# Nanobody Recognition of a KTSC Domain

A lysine on a helix of the target, a KTSC domain-containing protein from Actinomycetota, was the most distinctive residue of the site: the starting nanobody met it with a salt bridge, backbone hydrogen bonds and aromatic packing. All structures and outcomes reported here were computed with a structural model and remain plausible but untested predictions.

Target sequence: MIDVRMVPVASSNLAEVGYEGGNLYVRFRSGGLYVYSGVPPATHAALMGAASKGSYLHRFVKLFHPCRRVG

Starting nanobody sequence: QVQLQESGGGLVQPGGSLTLSCAASGYIDDVVIYGWFRQAPGKENEGVAAIDIKTGETTYADSVKGRFTISRDNAKDTVYLRMNSLKPEDTAIYYCASDLDYGRPGTEFEYWGQGTQVTVSS

Structure prediction before any mutation:
């Protein structure tokens, strides 16, 4: 069970996003909760402001940061 | 359902240039993103560059920014990686990869090529 505040987001692909201590938590609308490690705060902020969060996640987070499923 | 084939790798001296090509075939109309990854001997696979097909936006790893350019030929369904000012640390197998869905979770793109070797050595 994670103890990170998850924030619902306007996205056809992502349901919720959380961030704590360099760990970016993403709940996908397809299911599953994943954490990407080593994510700078600036990347999290840019993701939250992106017009297409799915595209941003792929181009900046998925391309560069390792990930594991946590729920 | 998507096939990717890289070409253009080879041996080059430091400071030189190469352009890699990735020919995409199959059910490619739904592809949303292409990326280039590389794996040096004994190292983990790392992302190099990506291009979003819907928006044209590009992203680069800091280690290659200003030296590498990703682009796409819409008429030929080919993605390129133009590599300038090559350094020995760019030596790796380079892989083309693609995804059909912005919502695909996890670390891996769905489709991958077989890789092309780039060696930068004097």
């Amino acid at each position: 069970m994670i103890d990170v505040r998850m924030v619902p987001v306007a996205s056809s692909n992502l349901a919720e996003v959380g961030y704590e201590g360099g760990n970016l938590y993403v709940r996908f609308r397809s299911g599953g909760l994943y954490v990407y490690s080593g994510v700078p705060p600036a990347t999290h902020a840019a993701l939250m402001g992106a017009a297409s969060k799915g595209s941003y996640l792929h181009r900046f987070v998925k391309l560069f940061h390792p990930c594991r499923r946590v729920g | 359902q998507v096939q990717l084939q890289e070409s253009g790798g080879g041996l080059v001296q430091p400071g030189g240039s190469l352009t890699l090509s990735c020919a995409a075939s199959g059910y490619i109309d739904d592809v949303v993103i292409y990326g280039w990854f590389r794996q040096a001997p004994g190292k983990e696979n790392e992302g190099v560059a990506a291009i979003d097909i819907k928006t044209g936006e590009t992203t680069y790893a800091d280690s290659v920014k200003g030296r590498f350019t990703i682009s796409r030929d819409n008429a030929k369904d080919t993605v390129y990686l133009r590599m300038n000012s090559l350094k020995p640390e760019d030596t790796a197998i380079y892989y083309c990869a693609s995804d059909l869905d912005y919502g695909r979770p996890g670390t891996e793109f769905e489709y991958w090529g077989q890789g092309t070797q780039v060696t930068v050595s004097s």

Numbered sequentially along each chain, without an antibody scheme, that lysine was target Lys62. The binder's CDR3 engaged it and target His58, and reached the strand residues Phe28, Tyr34, Tyr36 and Cys67. CDR1, CDR2 and the framework lay against the target's helical surface from Ser55 to Phe64. Each trial applied one or more swaps to the parent sequence, the best design at that point.

## 1. Thr58Met/Thr59Tyr

The first trial altered adjacent CDR2 residues. Binder Thr58 only grazed target Arg59, whereas binder Thr59 hydrogen-bonded to that arginine and packed against it, Phe60 and Phe64. The variant was predicted to bind more weakly and was set aside. It could not be placed reliably, leaving its contacts unknown. Tyrosine may have been too large for the space threonine occupied, although the two swaps were not separated.

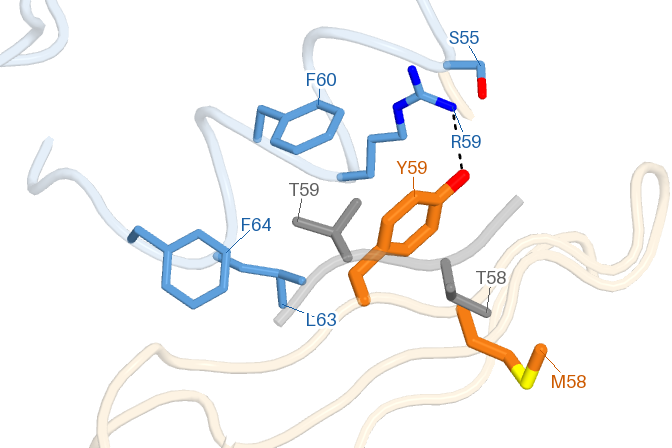
Thr58Met/Thr59Tyr, with the old side chains in gray, the new in orange, and target Ser55, Arg59, Phe60, Leu63 and Phe64 in blue. Dashes in these pictures mark polar contacts in a single prediction; some don't hold up in repeat predictions, and the text doesn't count them.

## 2. Ala50Arg/Asp99Tyr

Binder Ala50, in CDR2, rested on target Leu63, while Asp99, in CDR3, packed against and hydrogen-bonded to target His58 and formed the salt bridge with Lys62. Swapping them for arginine and tyrosine was expected to reduce affinity, and the parent sequence stayed. No dependable pose emerged. Tyrosine lacks the charge that complemented the lysine, and arginine added bulk and positive charge near a basic helix, so either could have been responsible.

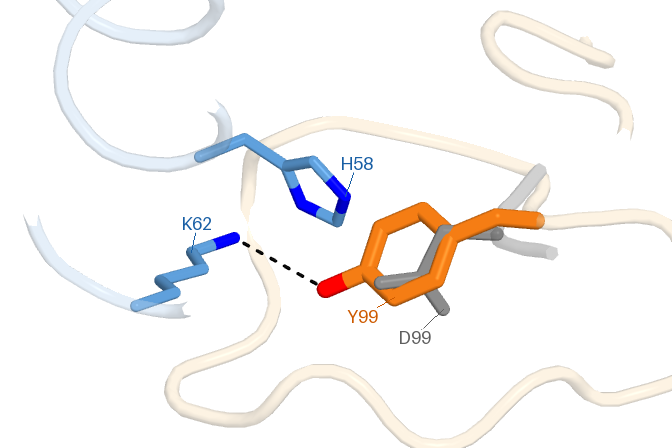
Asp99Tyr beside target His58 and Lys62.

## 3. Asp99Gln/Asp101Gln/Pro105Ile

These CDR3 swaps replaced Asp99, the partner of target His58 and Lys62; Asp101, which made a backbone hydrogen bond to His58; and Pro105, which lay on target Phe28 and Tyr34. By the model, the resulting design was less likely to bind, and it was dropped. Its binding geometry was uncertain. Neutralizing the aspartates and removing a conformationally restricted proline could have changed both the loop's attraction to the target and its shape.

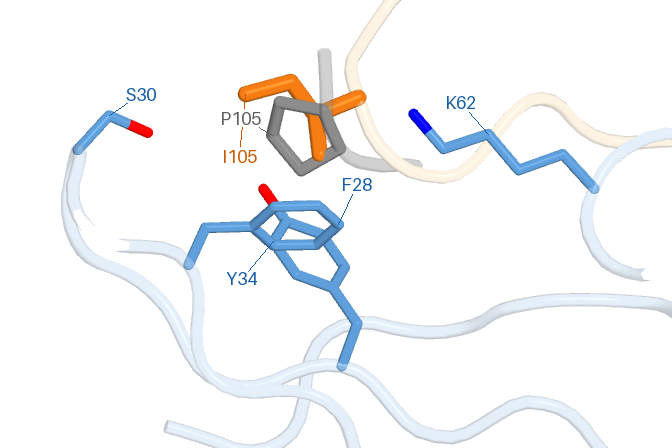
Pro105Ile with target Phe28, Ser30, Tyr34 and Lys62.

## 4. Ala50Met

Here methionine alone replaced the binder alanine that touched target Leu63. Predicted binding was weaker, so alanine remained. The model settled on no trustworthy complex. Because methionine is chemically well suited to a leucine neighbor, size was the likelier difficulty, suggesting that the two surfaces left little room at this position.

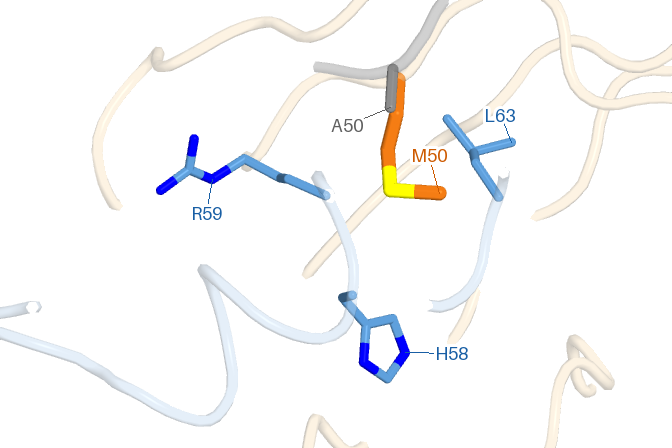
Ala50Met near target His58, Arg59 and Leu63.

## 5. Asp52Asn

Binder Asp52, a CDR2 residue hydrogen-bonded to target Ser55, became asparagine. This variant was predicted to bind more weakly and was not kept. Its contacts could not be assigned. Asparagine has nearly the same shape and can still form hydrogen bonds, so the negative charge probably mattered, either as a better acceptor for the serine or as a complement to nearby target Arg59.

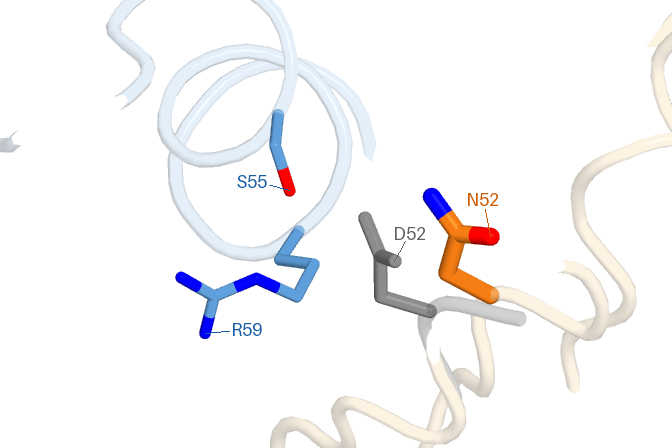
Asp52Asn with target Ser55 and Arg59.

## 6. Asp52Tyr/Gly106Leu/Thr107Glu

This trial changed Asp52, the partner of target Ser55, along with two CDR3 residues. Gly106 made a backbone hydrogen bond to target Tyr36, and Thr107 leaned on target Pro66 and Cys67. The combination was expected to reduce affinity, leaving the starting design as the parent sequence. With no reliable pose, the cause remained open; candidates included the lost charge and a leucine unable to adopt glycine's backbone conformation.

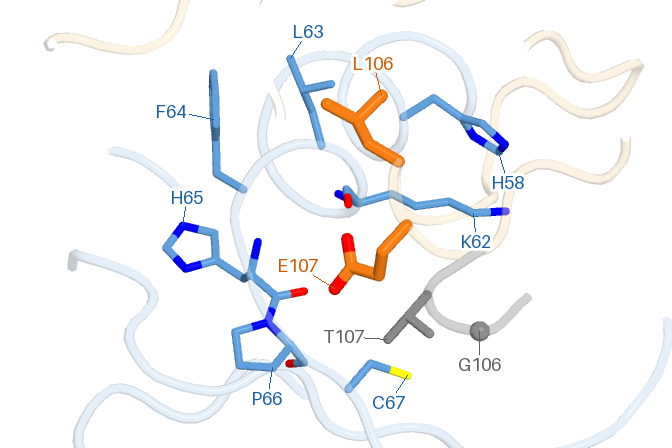
Gly106Leu/Thr107Glu laid onto the earlier design's pose, with target His58 and Lys62 through Cys67.

## 7. Thr59Ser/Tyr102Phe/Pro105Lys

Before these swaps, binder Thr59 contacted target Arg59, Phe60 and Phe64. Binder Tyr102 covered target Gly54 and Ser55 and made a backbone hydrogen bond to His58, and Pro105 sat against target Phe28 and Tyr34. The variant was predicted to bind far more tightly and became the parent sequence.

Binder Ser59 hydrogen-bonded to the backbone of target Arg59 and packed against that residue and Phe60. Phe102 spread across target Asn13, Gly54, Ser55 and His58, while Lys105 made a backbone hydrogen bond to target Lys62. Other CDR3 contacts shifted too: Gly103 and Arg104 gained backbone hydrogen bonds to target Ser30, and Thr107 reached Tyr34. Binder Asp101 lost its backbone bond to His58, and Arg104 lost both its backbone bond to Lys62 and its proximity to that like charge. A reseated loop with less repulsion could explain the gain, but no single swap could be credited.

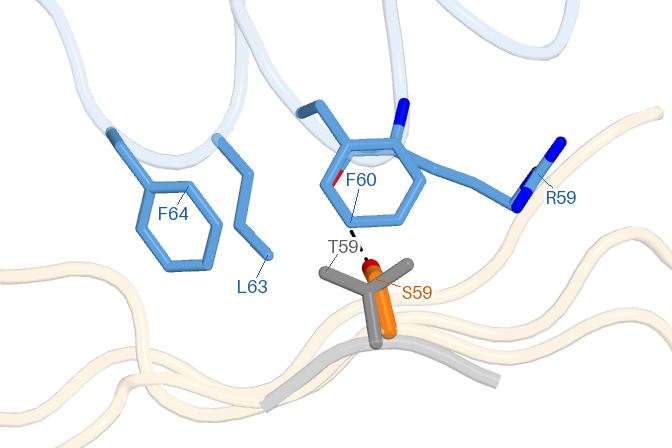
Thr59Ser among target Arg59, Phe60, Leu63 and Phe64.

## 8. Phe109Leu

Leucine replaced binder Phe109, the CDR3 residue packed against target Lys62. Predicted binding was much weaker, and phenylalanine was retained. Leu109 made no consistent contact with the target. An aromatic ring offers a broad face to lysine's hydrocarbon chain and can attract its positive charge, so hydrophobicity alone was apparently insufficient.

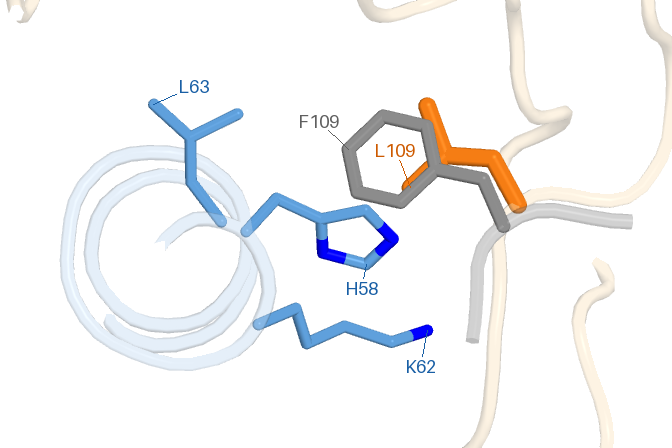
Phe109Leu beside target His58, Lys62 and Leu63.

## 9. Ser59Pro

Binder Ser59, which bonded to the backbone of target Arg59 and touched Phe60, was exchanged for proline. By the model, this design was far less likely to bind, so serine stayed. No credible arrangement of the complex was found. Proline has neither a hydroxyl nor a backbone amide hydrogen, and it may have both removed the hydrogen bond and distorted the end of CDR2.

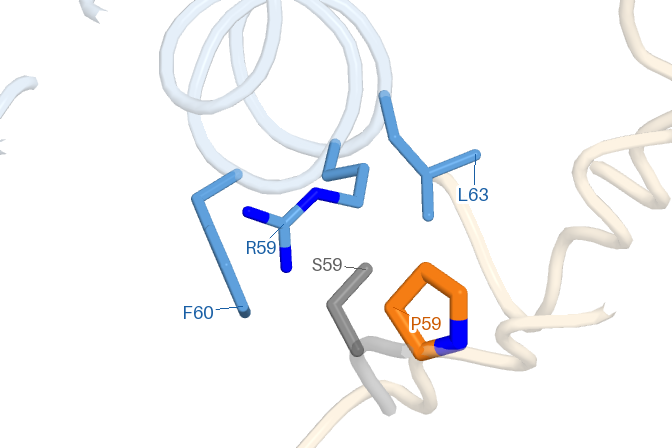
Ser59Pro with target Arg59, Phe60 and Leu63.

## 10. Ile33Phe/Asp52Asn

In CDR1, Ile33 nestled against target His58 and Arg59; it was swapped together with Asp52, still bonded to target Ser55. The pair was expected to reduce affinity sharply and was discarded. The new contacts were unresolved. A rigid ring may have crowded the helix, but Asp52Asn had already been unfavorable in the starting design, so the phenylalanine's share was unclear.

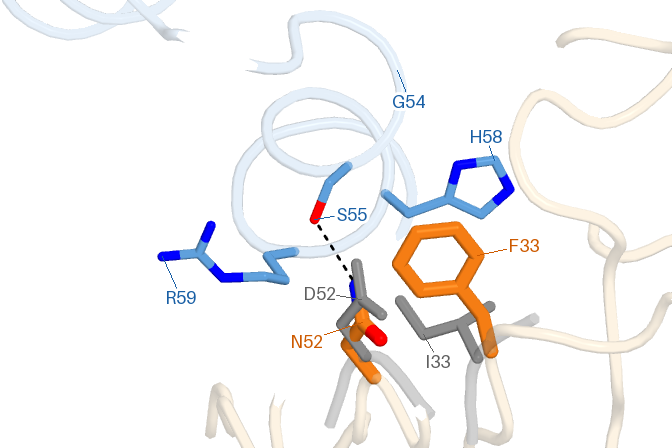
Ile33Phe/Asp52Asn near target Gly54, Ser55, His58 and Arg59.

## 11. Thr107Asp

Aspartate replaced binder Thr107, which now packed against target Tyr34 and made a backbone hydrogen bond to Lys62. Predicted binding was stronger, and the swap entered the parent sequence. Asp107 touched target Tyr34 and Cys67, without the backbone bond. A short acidic side chain may have suited this basic site, although it formed no salt bridge and the contacts explained the gain only partly.

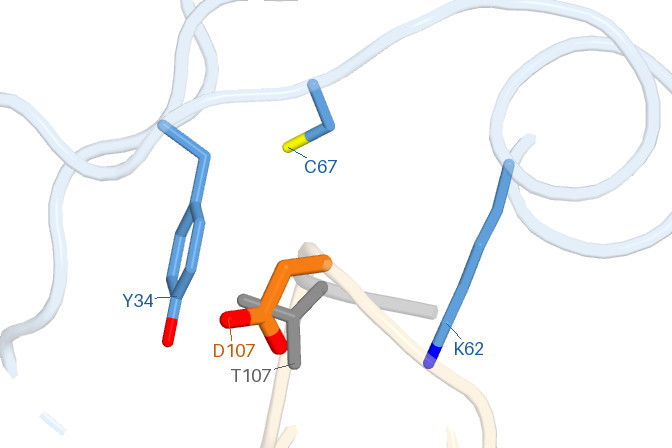
Thr107Asp with target Tyr34, Lys62 and Cys67.

## 12. Ile33Lys/Asp101Tyr

In the updated parent sequence, Ile33 lay against target His58, and Asp101 only brushed target Asn13 and His58. With lysine and tyrosine in their places, the binder was predicted to bind far more weakly, and neither swap was kept. The model could not position it with confidence. Lysine beside the target's basic helix was a plausible liability, possibly compounded by the loss of an acidic residue.

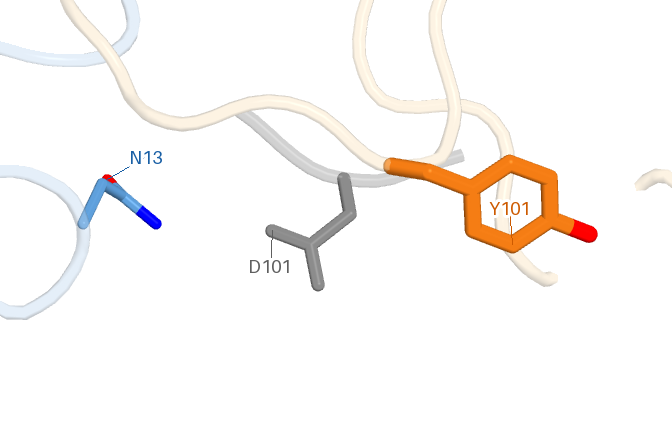
Asp101Tyr superimposed on the earlier design's pose, with target Asn13.

## 13. Ala50His/Phe102Thr/Phe109His

These swaps involved binder Ala50, against target Arg59 and Leu63; Phe102, across target Asn13, Gly54, Ser55 and His58; and Phe109, on target Lys62. The model rated the variant much less likely to bind, and the parent sequence stood. Its pose was undetermined. Every swap made a nonpolar side chain more polar, and crowding at position 50 or the loss of either phenylalanine could have contributed.

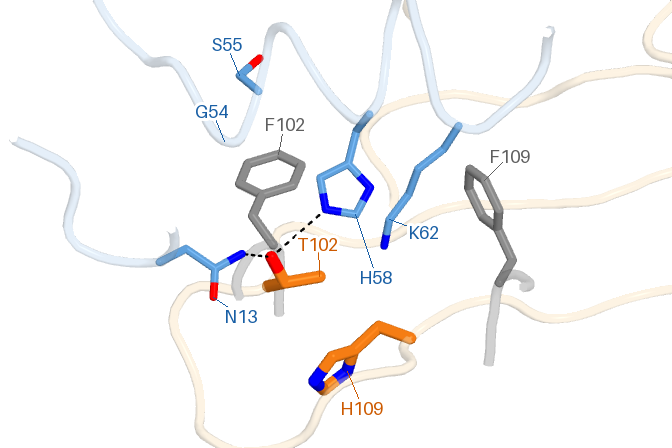
Phe102Thr/Phe109His with target Asn13, Gly54, Ser55, His58 and Lys62.

## 14. Asp101Pro

Proline took the place of binder Asp101, which made only glancing contact with target Asn13 and His58. The swap was expected to reduce affinity and was not carried forward. Pro101 gained a backbone hydrogen bond to Asn13, and binder Ile33 reached target Ser55, but binder Phe102 lost its packing against Gly54, Ser55 and His58. Proline probably redirected the loop, gaining a local bond at the greater expense of its aromatic neighbor.

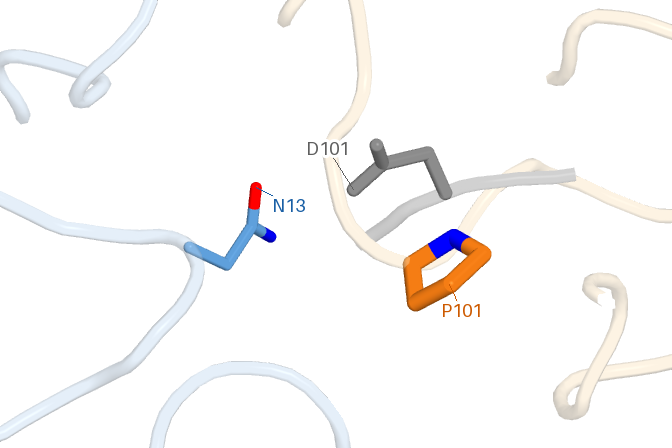
Asp101Pro beside target Asn13.

## 15. Ser59Gly/Asp107Glu

This trial shortened binder Ser59, the partner of target Arg59 and Phe60, and lengthened Asp107, which rested on target Tyr34 and Cys67. Predicted binding was weaker, so both parent residues remained. Gly59 merely skimmed Arg59, Phe60 and Leu63, although binder Thr58 gained a backbone hydrogen bond to Arg59. Glu107 kept Tyr34 and made a backbone bond to target Lys62, but lost Cys67. The new bonds seemingly did not repay the lost packing and serine hydrogen bond.

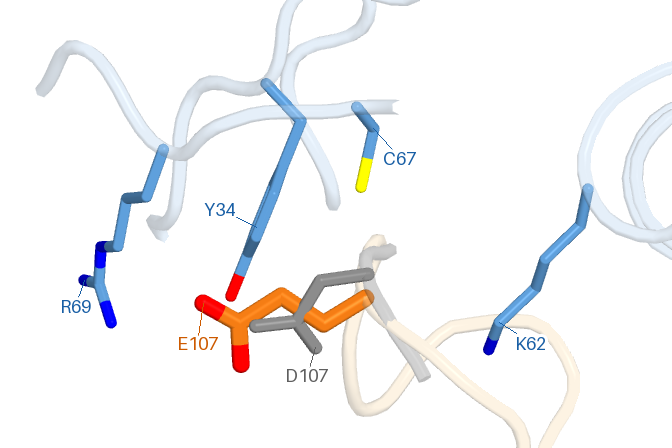
Asp107Glu among target Tyr34, Lys62, Cys67 and Arg69.

## 16. Ile28Val/Glu57Asp

Two binder side chains were shortened: Ile28 in CDR1, which had no persistent target contact, and Glu57 in CDR2, which packed against target Arg59 and formed a salt bridge with it. The variant was predicted to bind more tightly and became the parent sequence. Val28 likewise lacked a stable contact. Asp57 kept the packing but lost the salt bridge, while binder Thr58 gained a backbone hydrogen bond to Arg59. CDR2 may have settled closer, but this exchange did not clearly explain the result, and neither swap was tested alone.

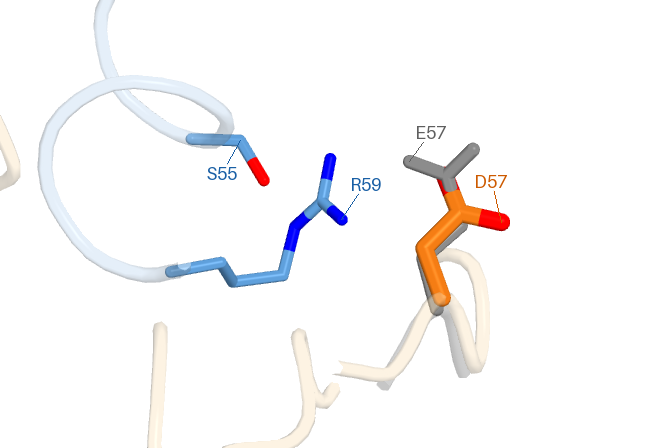
Glu57Asp with target Ser55 and Arg59.

## The resulting design and the target's preferences

The best design overall carried Ile28Val/Glu57Asp/Thr59Ser/Tyr102Phe/Pro105Lys/Thr107Asp. It was predicted to bind far more tightly than the starting nanobody, through a confidently modelled interface.

Final sequence: QVQLQESGGGLVQPGGSLTLSCAASGYVDDVVIYGWFRQAPGKENEGVAAIDIKTGDTSYADSVKGRFTISRDNAKDTVYLRMNSLKPEDTAIYYCASDLDFGRKGDEFEYWGQGTQVTVSS

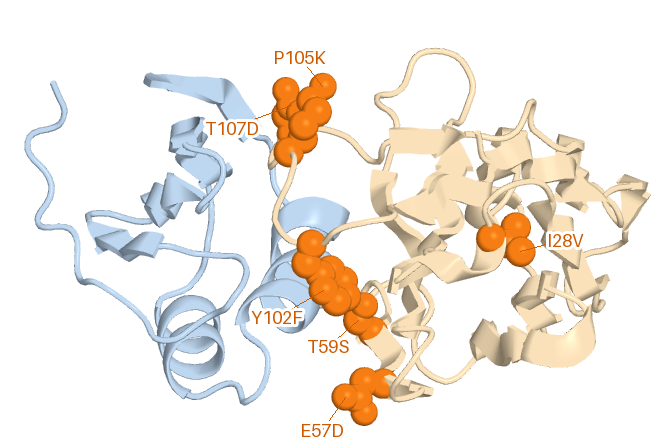
The whole final complex, with the target in pale blue, the binder in pale orange and side chains that differ from the start as orange spheres.

The predictions favored a binder that met target His58 and Lys62 with acidic and aromatic side chains: Asp99 linking the two, Phe102 covering His58 and its neighbors, and Phe109 against the lysine. Of these, only Phe109 was tested alone. Around target Arg59, Phe60 and Leu63, they favored small residues, namely alanine at binder position 50 and serine at 59, with Asp57 and the Thr58 backbone also engaging the arginine. Binder Asp52 supplied a charged partner for target Ser55, while Ile33 and the framework residues Phe37 and Ala61 provided nonpolar packing against target His58, Leu63 and Phe64, respectively.

Toward the target's strands, the preferred CDR3 placed a short acid at position 107 and used backbone hydrogen bonds from residues 103 to 106 and 108 to reach target Ser30, Tyr36 and Lys62. The predictions argued against bulk at binder position 50, a neutral residue at 52, leucine at 109 and proline at 59 or 101. Less certainly, because those swaps came in combinations, they also disfavored replacing Ile33, Asp99 or Gly106, or putting glycine or tyrosine at position 59.